User: The target is a phage tail assembly chaperone-like domain-containing protein from Alteromonadales, or possibly one domain of it.

Target sequence: MESQVSDFENQMPAEQLLAESKWATVKAIRDAHLKATDWVVVKHQEVGEALPEEFVAYRQALRDIPQTFDNPDEVVWPQKPAI

Starting minibinder: SLMEKIEELIGLLEQLKEASVQLERAARERDDERIEAIGMRQLELLSRIDRVVRENRERFSEDVKALTRRRVAEHLRNVEHVWRQVKAKPQ

The two are predicted to dock like this:
Amino acid sequence: MESQVSDFENQMPAEQLLAESKWATVKAIRDAHLKATDWVVVKHQEVGEALPEEFVAYRQALRDIPQTFDNPDEVVWPQKPAI
Amino acid sequence: SLMEKIEELIGLLEQLKEASVQLERAARERDDERIEAIGMRQLELLSRIDRVVRENRERFSEDVKALTRRRVAEHLRNVEHVWRQVKAKPQ
């Protein structure tokens, strides 16, 4: 009948759970952006060309978000390069 | 009033749940722009929920706090589930 939340989630302060949920959401958005640009990487690999510098920087900035920001509320998203 | 803050909190939690449904749909459709927009909306909702909870910590009952923890935990599991769907390729 009832759906049960795990014991960890029930014992965790709401503030900590909210922070974890924000980080999970940030990481999901980041991973969606990386996936959306994977085709650029494949395209350049197929023709033997280096990935344009702006895409390298964009994708690296995305991967580094969890290390760059301590507070998920302060995340600044890198601007996607023109395709 | 306390009741107004509880009603605000419940409304935010409902919006978060609705956003989770929309996120799953956007992910199935592989609509990256919509995924980003919904994710940003979810972050705004979580921040607003966080603020209401912190500002009313001593006034909210344990039942209200438990409801909040349950709904936020459901959101966390939904985001992880949706992300597994996005990473599971290929079509």

Where does the binder sit?

Model: Its second and third helices lie against a mostly helical site, which mixes nonpolar target residues such as Leu18 and Ile29 with charged ones such as Lys22 and Lys35. All structures and outcomes here come from computed models of the interface, not from measurements.

User: Binder Arg57, in helix 2, forms a salt bridge with target Glu15. Evaluate the effect of R57H on affinity.

Model: No discernible effect is predicted. The bridge goes, as does binder Ile49's contact with target Leu18, so neither seems essential. The starting sequence remains the working design.

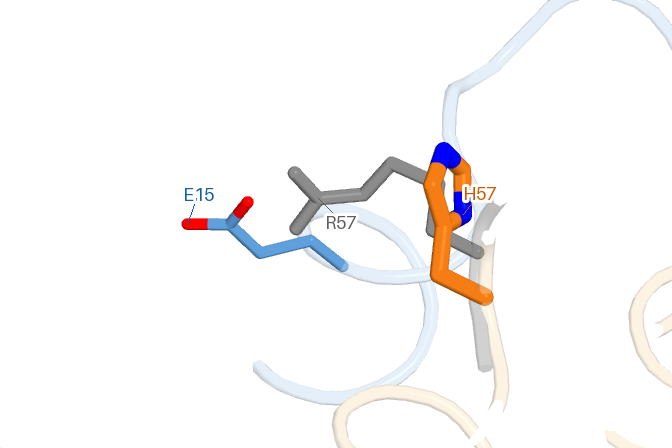
R57H beside target Glu15, with the old side chain gray, the new one orange and target residues blue. Here and below, any dashes link polar atoms that lie close in one sampled model; the description keeps to bonds found in a majority of the models.

User: In helix 3, Arg69 rests on target Ala14, while Arg70 has no lasting contact. Does R69W+R70E weaken or strengthen the association?

Model: It is predicted to weaken it, and is dropped. Trp69 reaches target Ala14 and Leu18, but binder Ile49 loses Leu18 and binder Trp83 loses target Ala32. Either the ring's bulk or the shift in charge could be responsible.

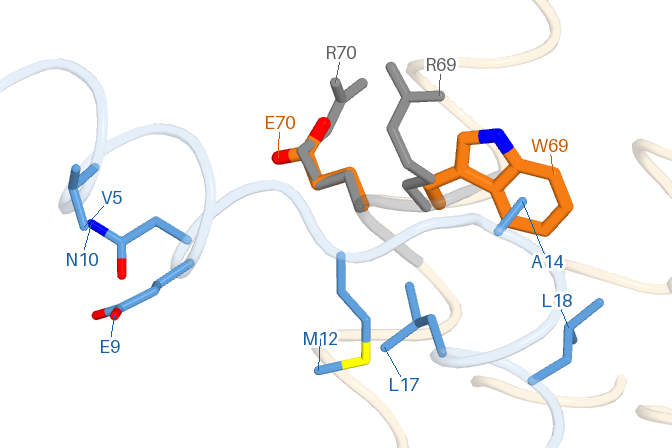
R69W+R70E with target residues including Ala14, Leu17 and Leu18.

User: Arg77, in helix 3, has no steady partner. Does R77D make this a weaker binder?

Model: No, predicted binding is unchanged. Asp77 finds no partner either, which probably explains why reversing the charge matters little.

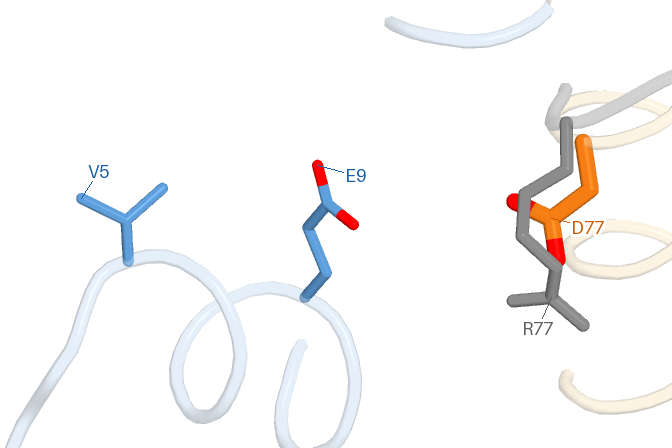
R77D near target Val5 and Glu9.

User: In helix 2, Gln42 grazes target Thr25, and Leu46 lies against target Ser21 and Lys22. Would swapping the working design for Q42T+L46H improve it?

Model: No, a setback is predicted. Thr42 settles against Thr25, and His46 keeps both contacts, adding target Leu18 and a hydrogen bond to Ser21. However, binder His75 loses its hydrogen bond to Thr25. Burying a polar ring in place of leucine may be costly, but neither mutation is tested alone.

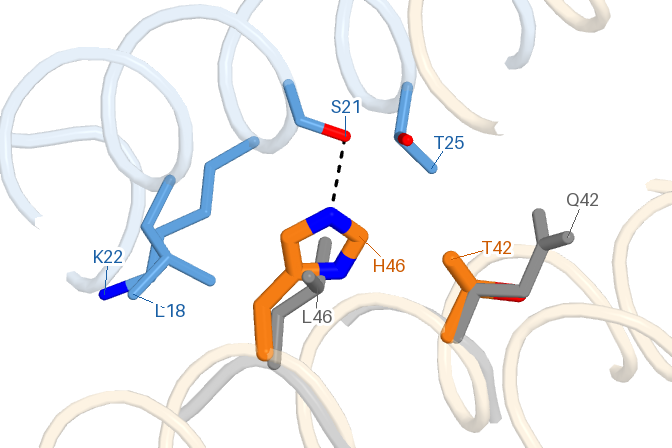
Q42T+L46H with target Leu18, Ser21, Lys22 and Thr25.

User: Also in helix 2, Glu36 touches target His33, and Ile49 touches target Leu18. Would E36N+I49M hurt the binder's grip?

Model: No, binding is expected to hold steady. Asn36 adds a hydrogen bond to His33 and Met49 stays on Leu18, while binder Trp83 leaves target Ala32. Each replacement seems to do much the same job as the original.

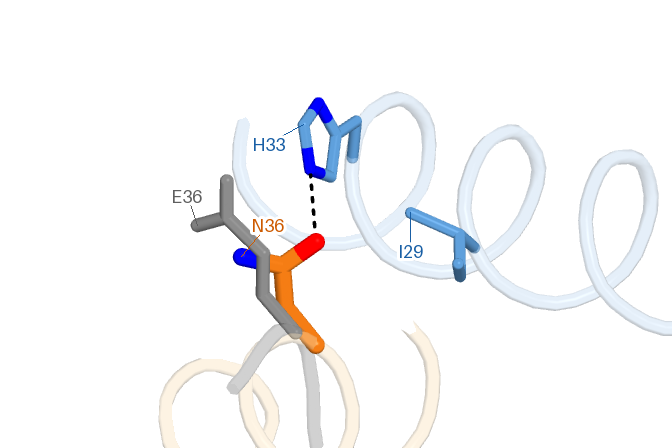
E36N beside target Ile29 and His33.

User: Returning to the unpartnered binder Arg77, evaluate the effect of R77N on affinity.

Model: Computed affinity shows no discernible change. Asn77 only brushes target Glu9, again suggesting a tolerant position. The working design is still the starting sequence.

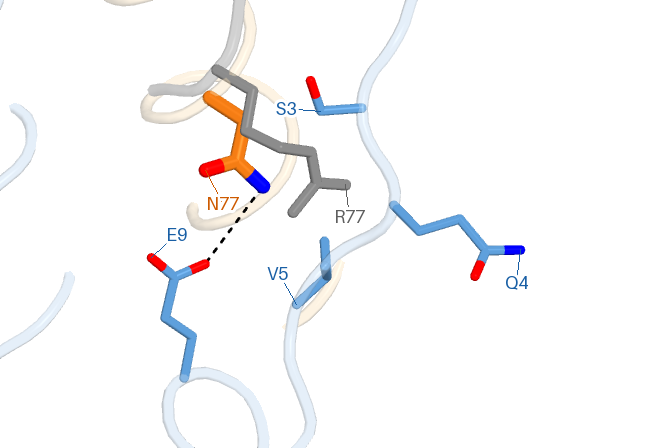
R77N near target Ser3, Gln4, Val5 and Glu9.

User: Binder Glu36 touches target His33, and Lys89, in a binder loop, has no stable contact. Does E36I+K89R weaken or strengthen the association?

Model: It strengthens it greatly in the predictions, and becomes the working design. Ile36 nestles against target Ile29, Ala32 and His33, while Arg89 lies against target Lys35 and makes a backbone hydrogen bond with it. Binder Ile35, Leu76 and Trp83 gain contacts, though Trp83 and Val86 each lose one. Isoleucine plausibly suits this largely nonpolar patch better than a carboxylate, which is costly to strip of water, but the credit belongs to the pair.

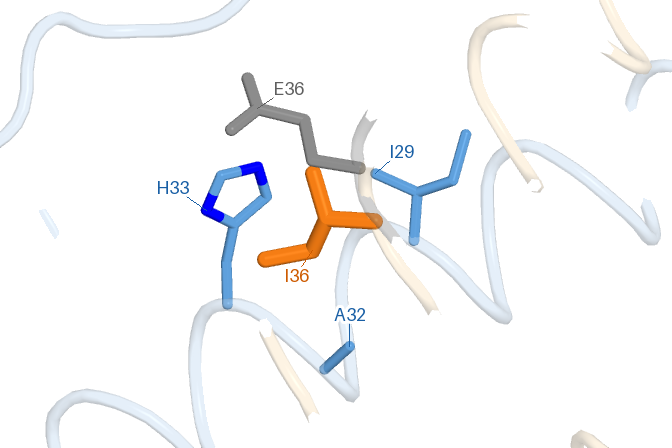
E36I with target Ile29, Ala32 and His33.

User: In helix 3, Glu62 has no steady contact, and Val79 sits on target Ala24 and Thr25. Does E62A+V79S make this a weaker binder?

Model: No, modelled binding is about the same. Neither new residue holds a contact and several others lapse, but a new salt bridge from binder Lys87 to target Asp31 may compensate.

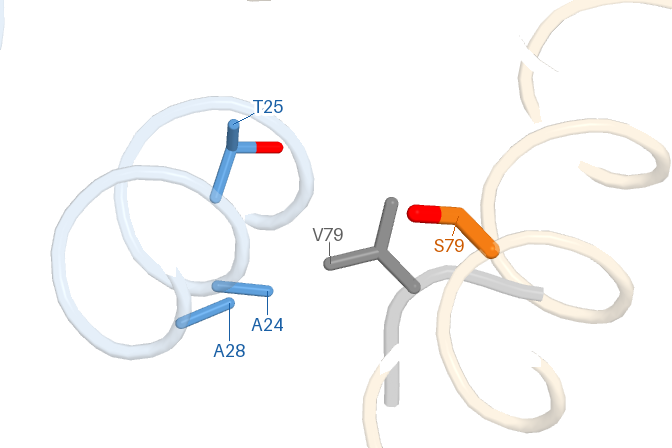
V79S near target Ala24, Thr25 and Ala28.

User: Pro90, in the binder's terminal loop, grazes target Lys35. Would switching to P90D improve the working design?

Model: No, it is predicted to be a lateral change. Asp90 forms a salt bridge with Lys35 but also approaches target Asp38, so attraction and repulsion may cancel.

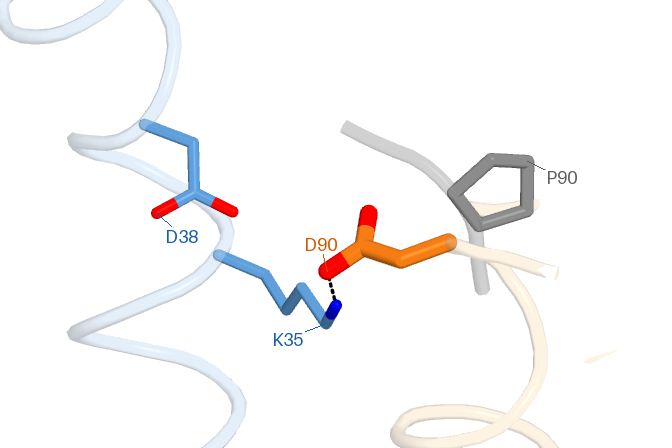
P90D with target Lys35 and Asp38.

User: His75, in helix 3, hydrogen-bonds to target Thr25. Would H75R hurt the grip?

Model: No, predicted binding holds steady. Arg75 makes no lasting contact, and binder Leu76 picks up target Leu17. The hydrogen bond appears dispensable.

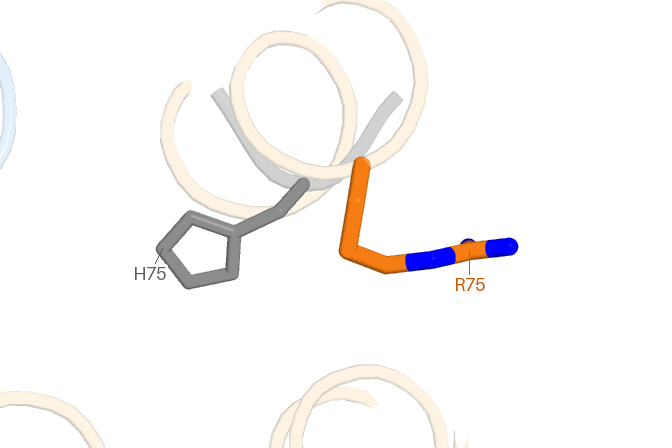
H75R, with the old binder laid onto the new pose and no target residue close enough to draw.

User: Binder Ile35, in helix 2, touches target Ala32, and Val79 touches target Ala24 and Thr25. Evaluate the effect of I35Q+V79L on affinity.

Model: No discernible effect is expected. Gln35 lets go of Ala32, while Leu79 keeps both of valine's partners. Apparently the Ala32 contact is optional, and position 79 has room for a larger side chain.

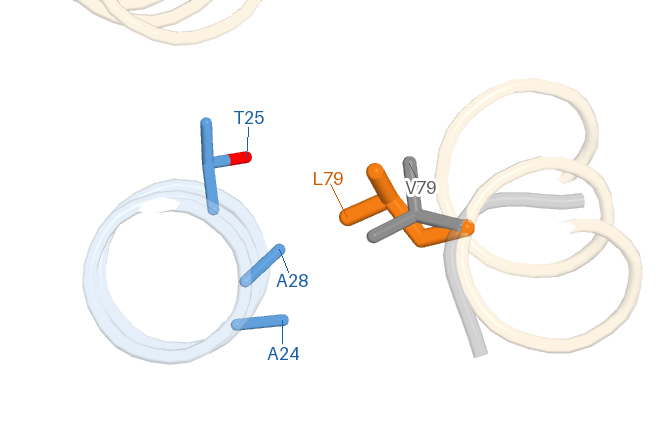
V79L beside target Ala24, Thr25 and Ala28.

User: In helix 3, Val72 rests on target Leu17 and Leu18, and Lys87 skims target Asp31 and Lys35. Does V72R+K87Y weaken or strengthen the association?

Model: It weakens the modelled association, so the working design stays E36I+K89R. Arg72 keeps both leucines and adds a backbone hydrogen bond with target Ser21, and Tyr87 meets target Ala32 and Lys35. Yet binder Asp50 and Arg57 lose their salt bridges to target Lys22 and Glu15. A long, charged side chain may fit poorly among leucines, though the tyrosine could also contribute.

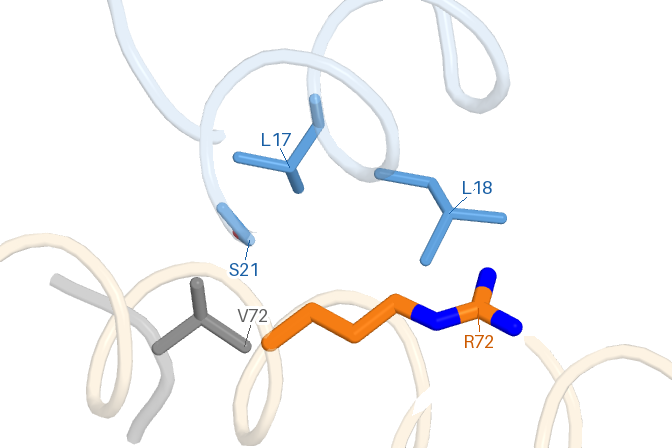
V72R with target Leu17, Leu18 and Ser21.

User: Trp83, in helix 3, covers target Lys27, Ala28 and Asp31, hydrogen-bonding to the last. Does W83D make this a weaker binder?

Model: No, a stronger one is predicted, and W83D joins the working design. Asp83 touches Ala28 and Asp31, bringing like charges together, so its own contacts do not explain the gain. Removing the large ring may let the helix settle, since binder Val86 now meets target Lys35 and binder Lys87 meets Asp31.

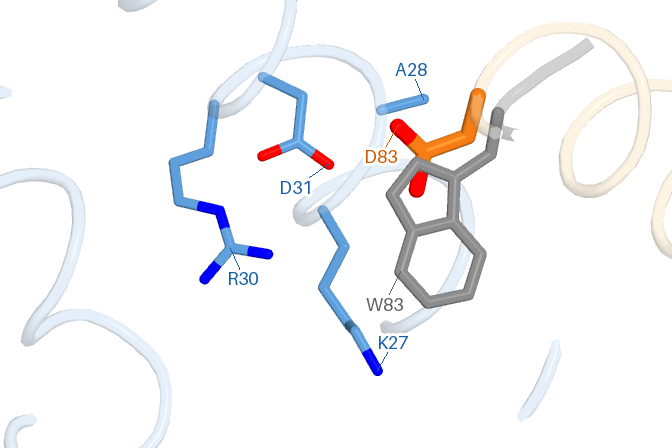
W83D beside target Lys27, Ala28, Arg30 and Asp31.

User: Asp50, in helix 2, touches target Leu18, forms a salt bridge with target Lys22 and lies near target Asp73. Binder Ala73, in helix 3, touches target Glu9. Would adopting D50S+A73S be an improvement?

Model: No, the computed change is lateral. Ser50 hydrogen-bonds to Lys22, and binder Ser73 just reaches target Leu17. Relief from repulsion by target Asp73 may offset the lost bridge.

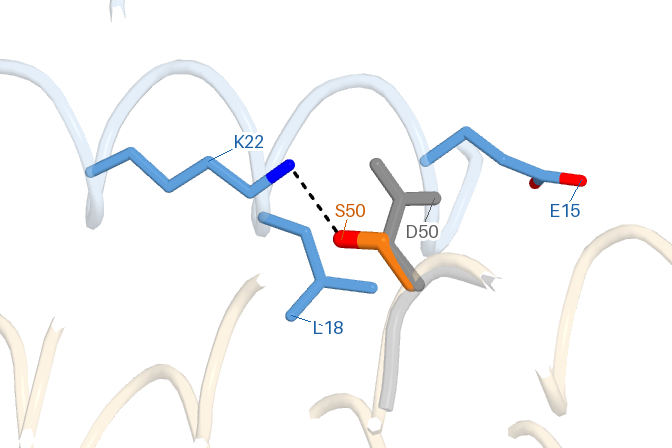
D50S with target Glu15, Leu18 and Lys22.

User: Leu43, in helix 2, sits among target Lys22, Thr25, Val26 and Ile29. Would L43D hurt the grip?

Model: No, binding is predicted to hold. Asp43 only brushes the first three, and binder Ile36 loses target Ile29. The contacts do not explain why so much lost packing is tolerated.

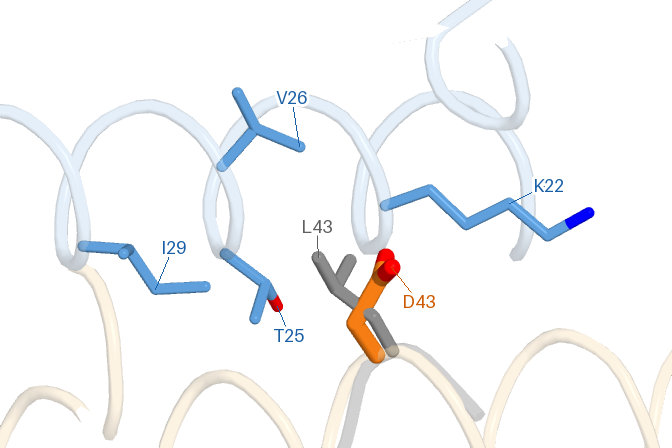
L43D near target Lys22, Thr25, Val26 and Ile29.

User: With binder Leu43 back on that patch and Arg57 bridging to target Glu15, evaluate the effect of L43A+R57M on affinity.

Model: Predicted affinity is about the same, and the working design stands. Ala43 grazes target Thr25, Met57 grazes target Ala14, and binder Ser47 loses its hydrogen bond to target Asp73. As with L43D and R57H, neither position seems critical.

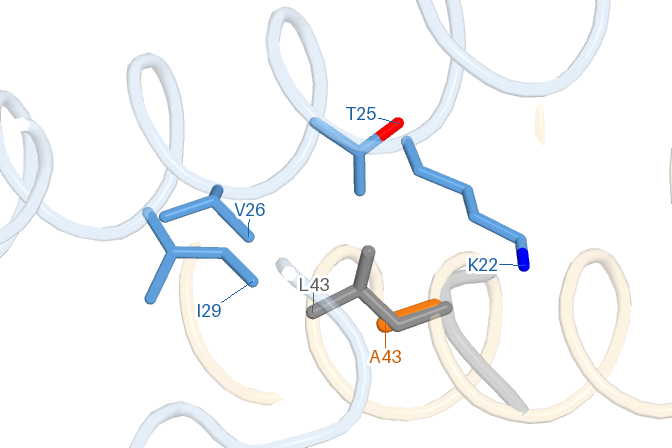
L43A with target Lys22, Thr25, Val26 and Ile29.

User: Binder Val86, in helix 3, lies against target Asp31 and Lys35. Does V86I weaken or strengthen the association?

Model: It is predicted to do neither, so valine stays. Ile86 keeps both partners and also reaches target Ala32. The extra carbon seems to fit without adding much.

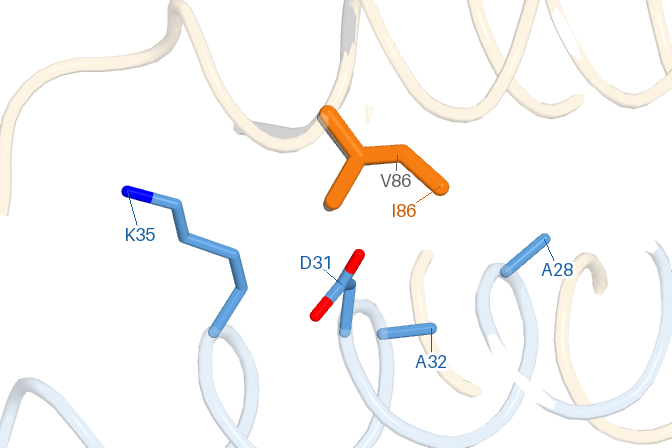
V86I with target Ala28, Asp31, Ala32 and Lys35.

User: Which design comes out best overall?

Model: The E36I+W83D+K89R variant, which is predicted to bind far better than the start, with a confidently modelled interface.

Final sequence: SLMEKIEELIGLLEQLKEASVQLERAARERDDERIIAIGMRQLELLSRIDRVVRENRERFSEDVKALTRRRVAEHLRNVEHVDRQVKARPQ

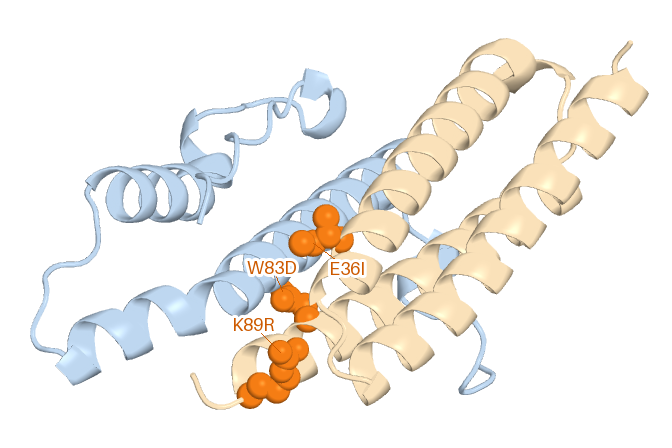
The whole final complex, with the target pale blue, the binder pale orange and the side chains of E36I+W83D+K89R as orange spheres.

User: What does this target want from a binder?

Model: The predictions favor nonpolar isoleucine at binder position 36, against target Ile29, Ala32 and His33, together with arginine at 89 beside target Lys35. At 83 they prefer aspartate to tryptophan, perhaps for its size.

They also favor keeping binder Leu46, Arg69 and Val72 along the target stretch from Ala14 to Lys22. Every variant predicted to bind worse puts a bulkier or more polar residue there, so such changes look best avoided, although each comes with a second mutation.

Binder positions 43, 50, 57, 75, 77, 79 and 86 tolerate the replacements tried, and an extra salt bridge or hydrogen bond does not by itself ensure better predicted binding.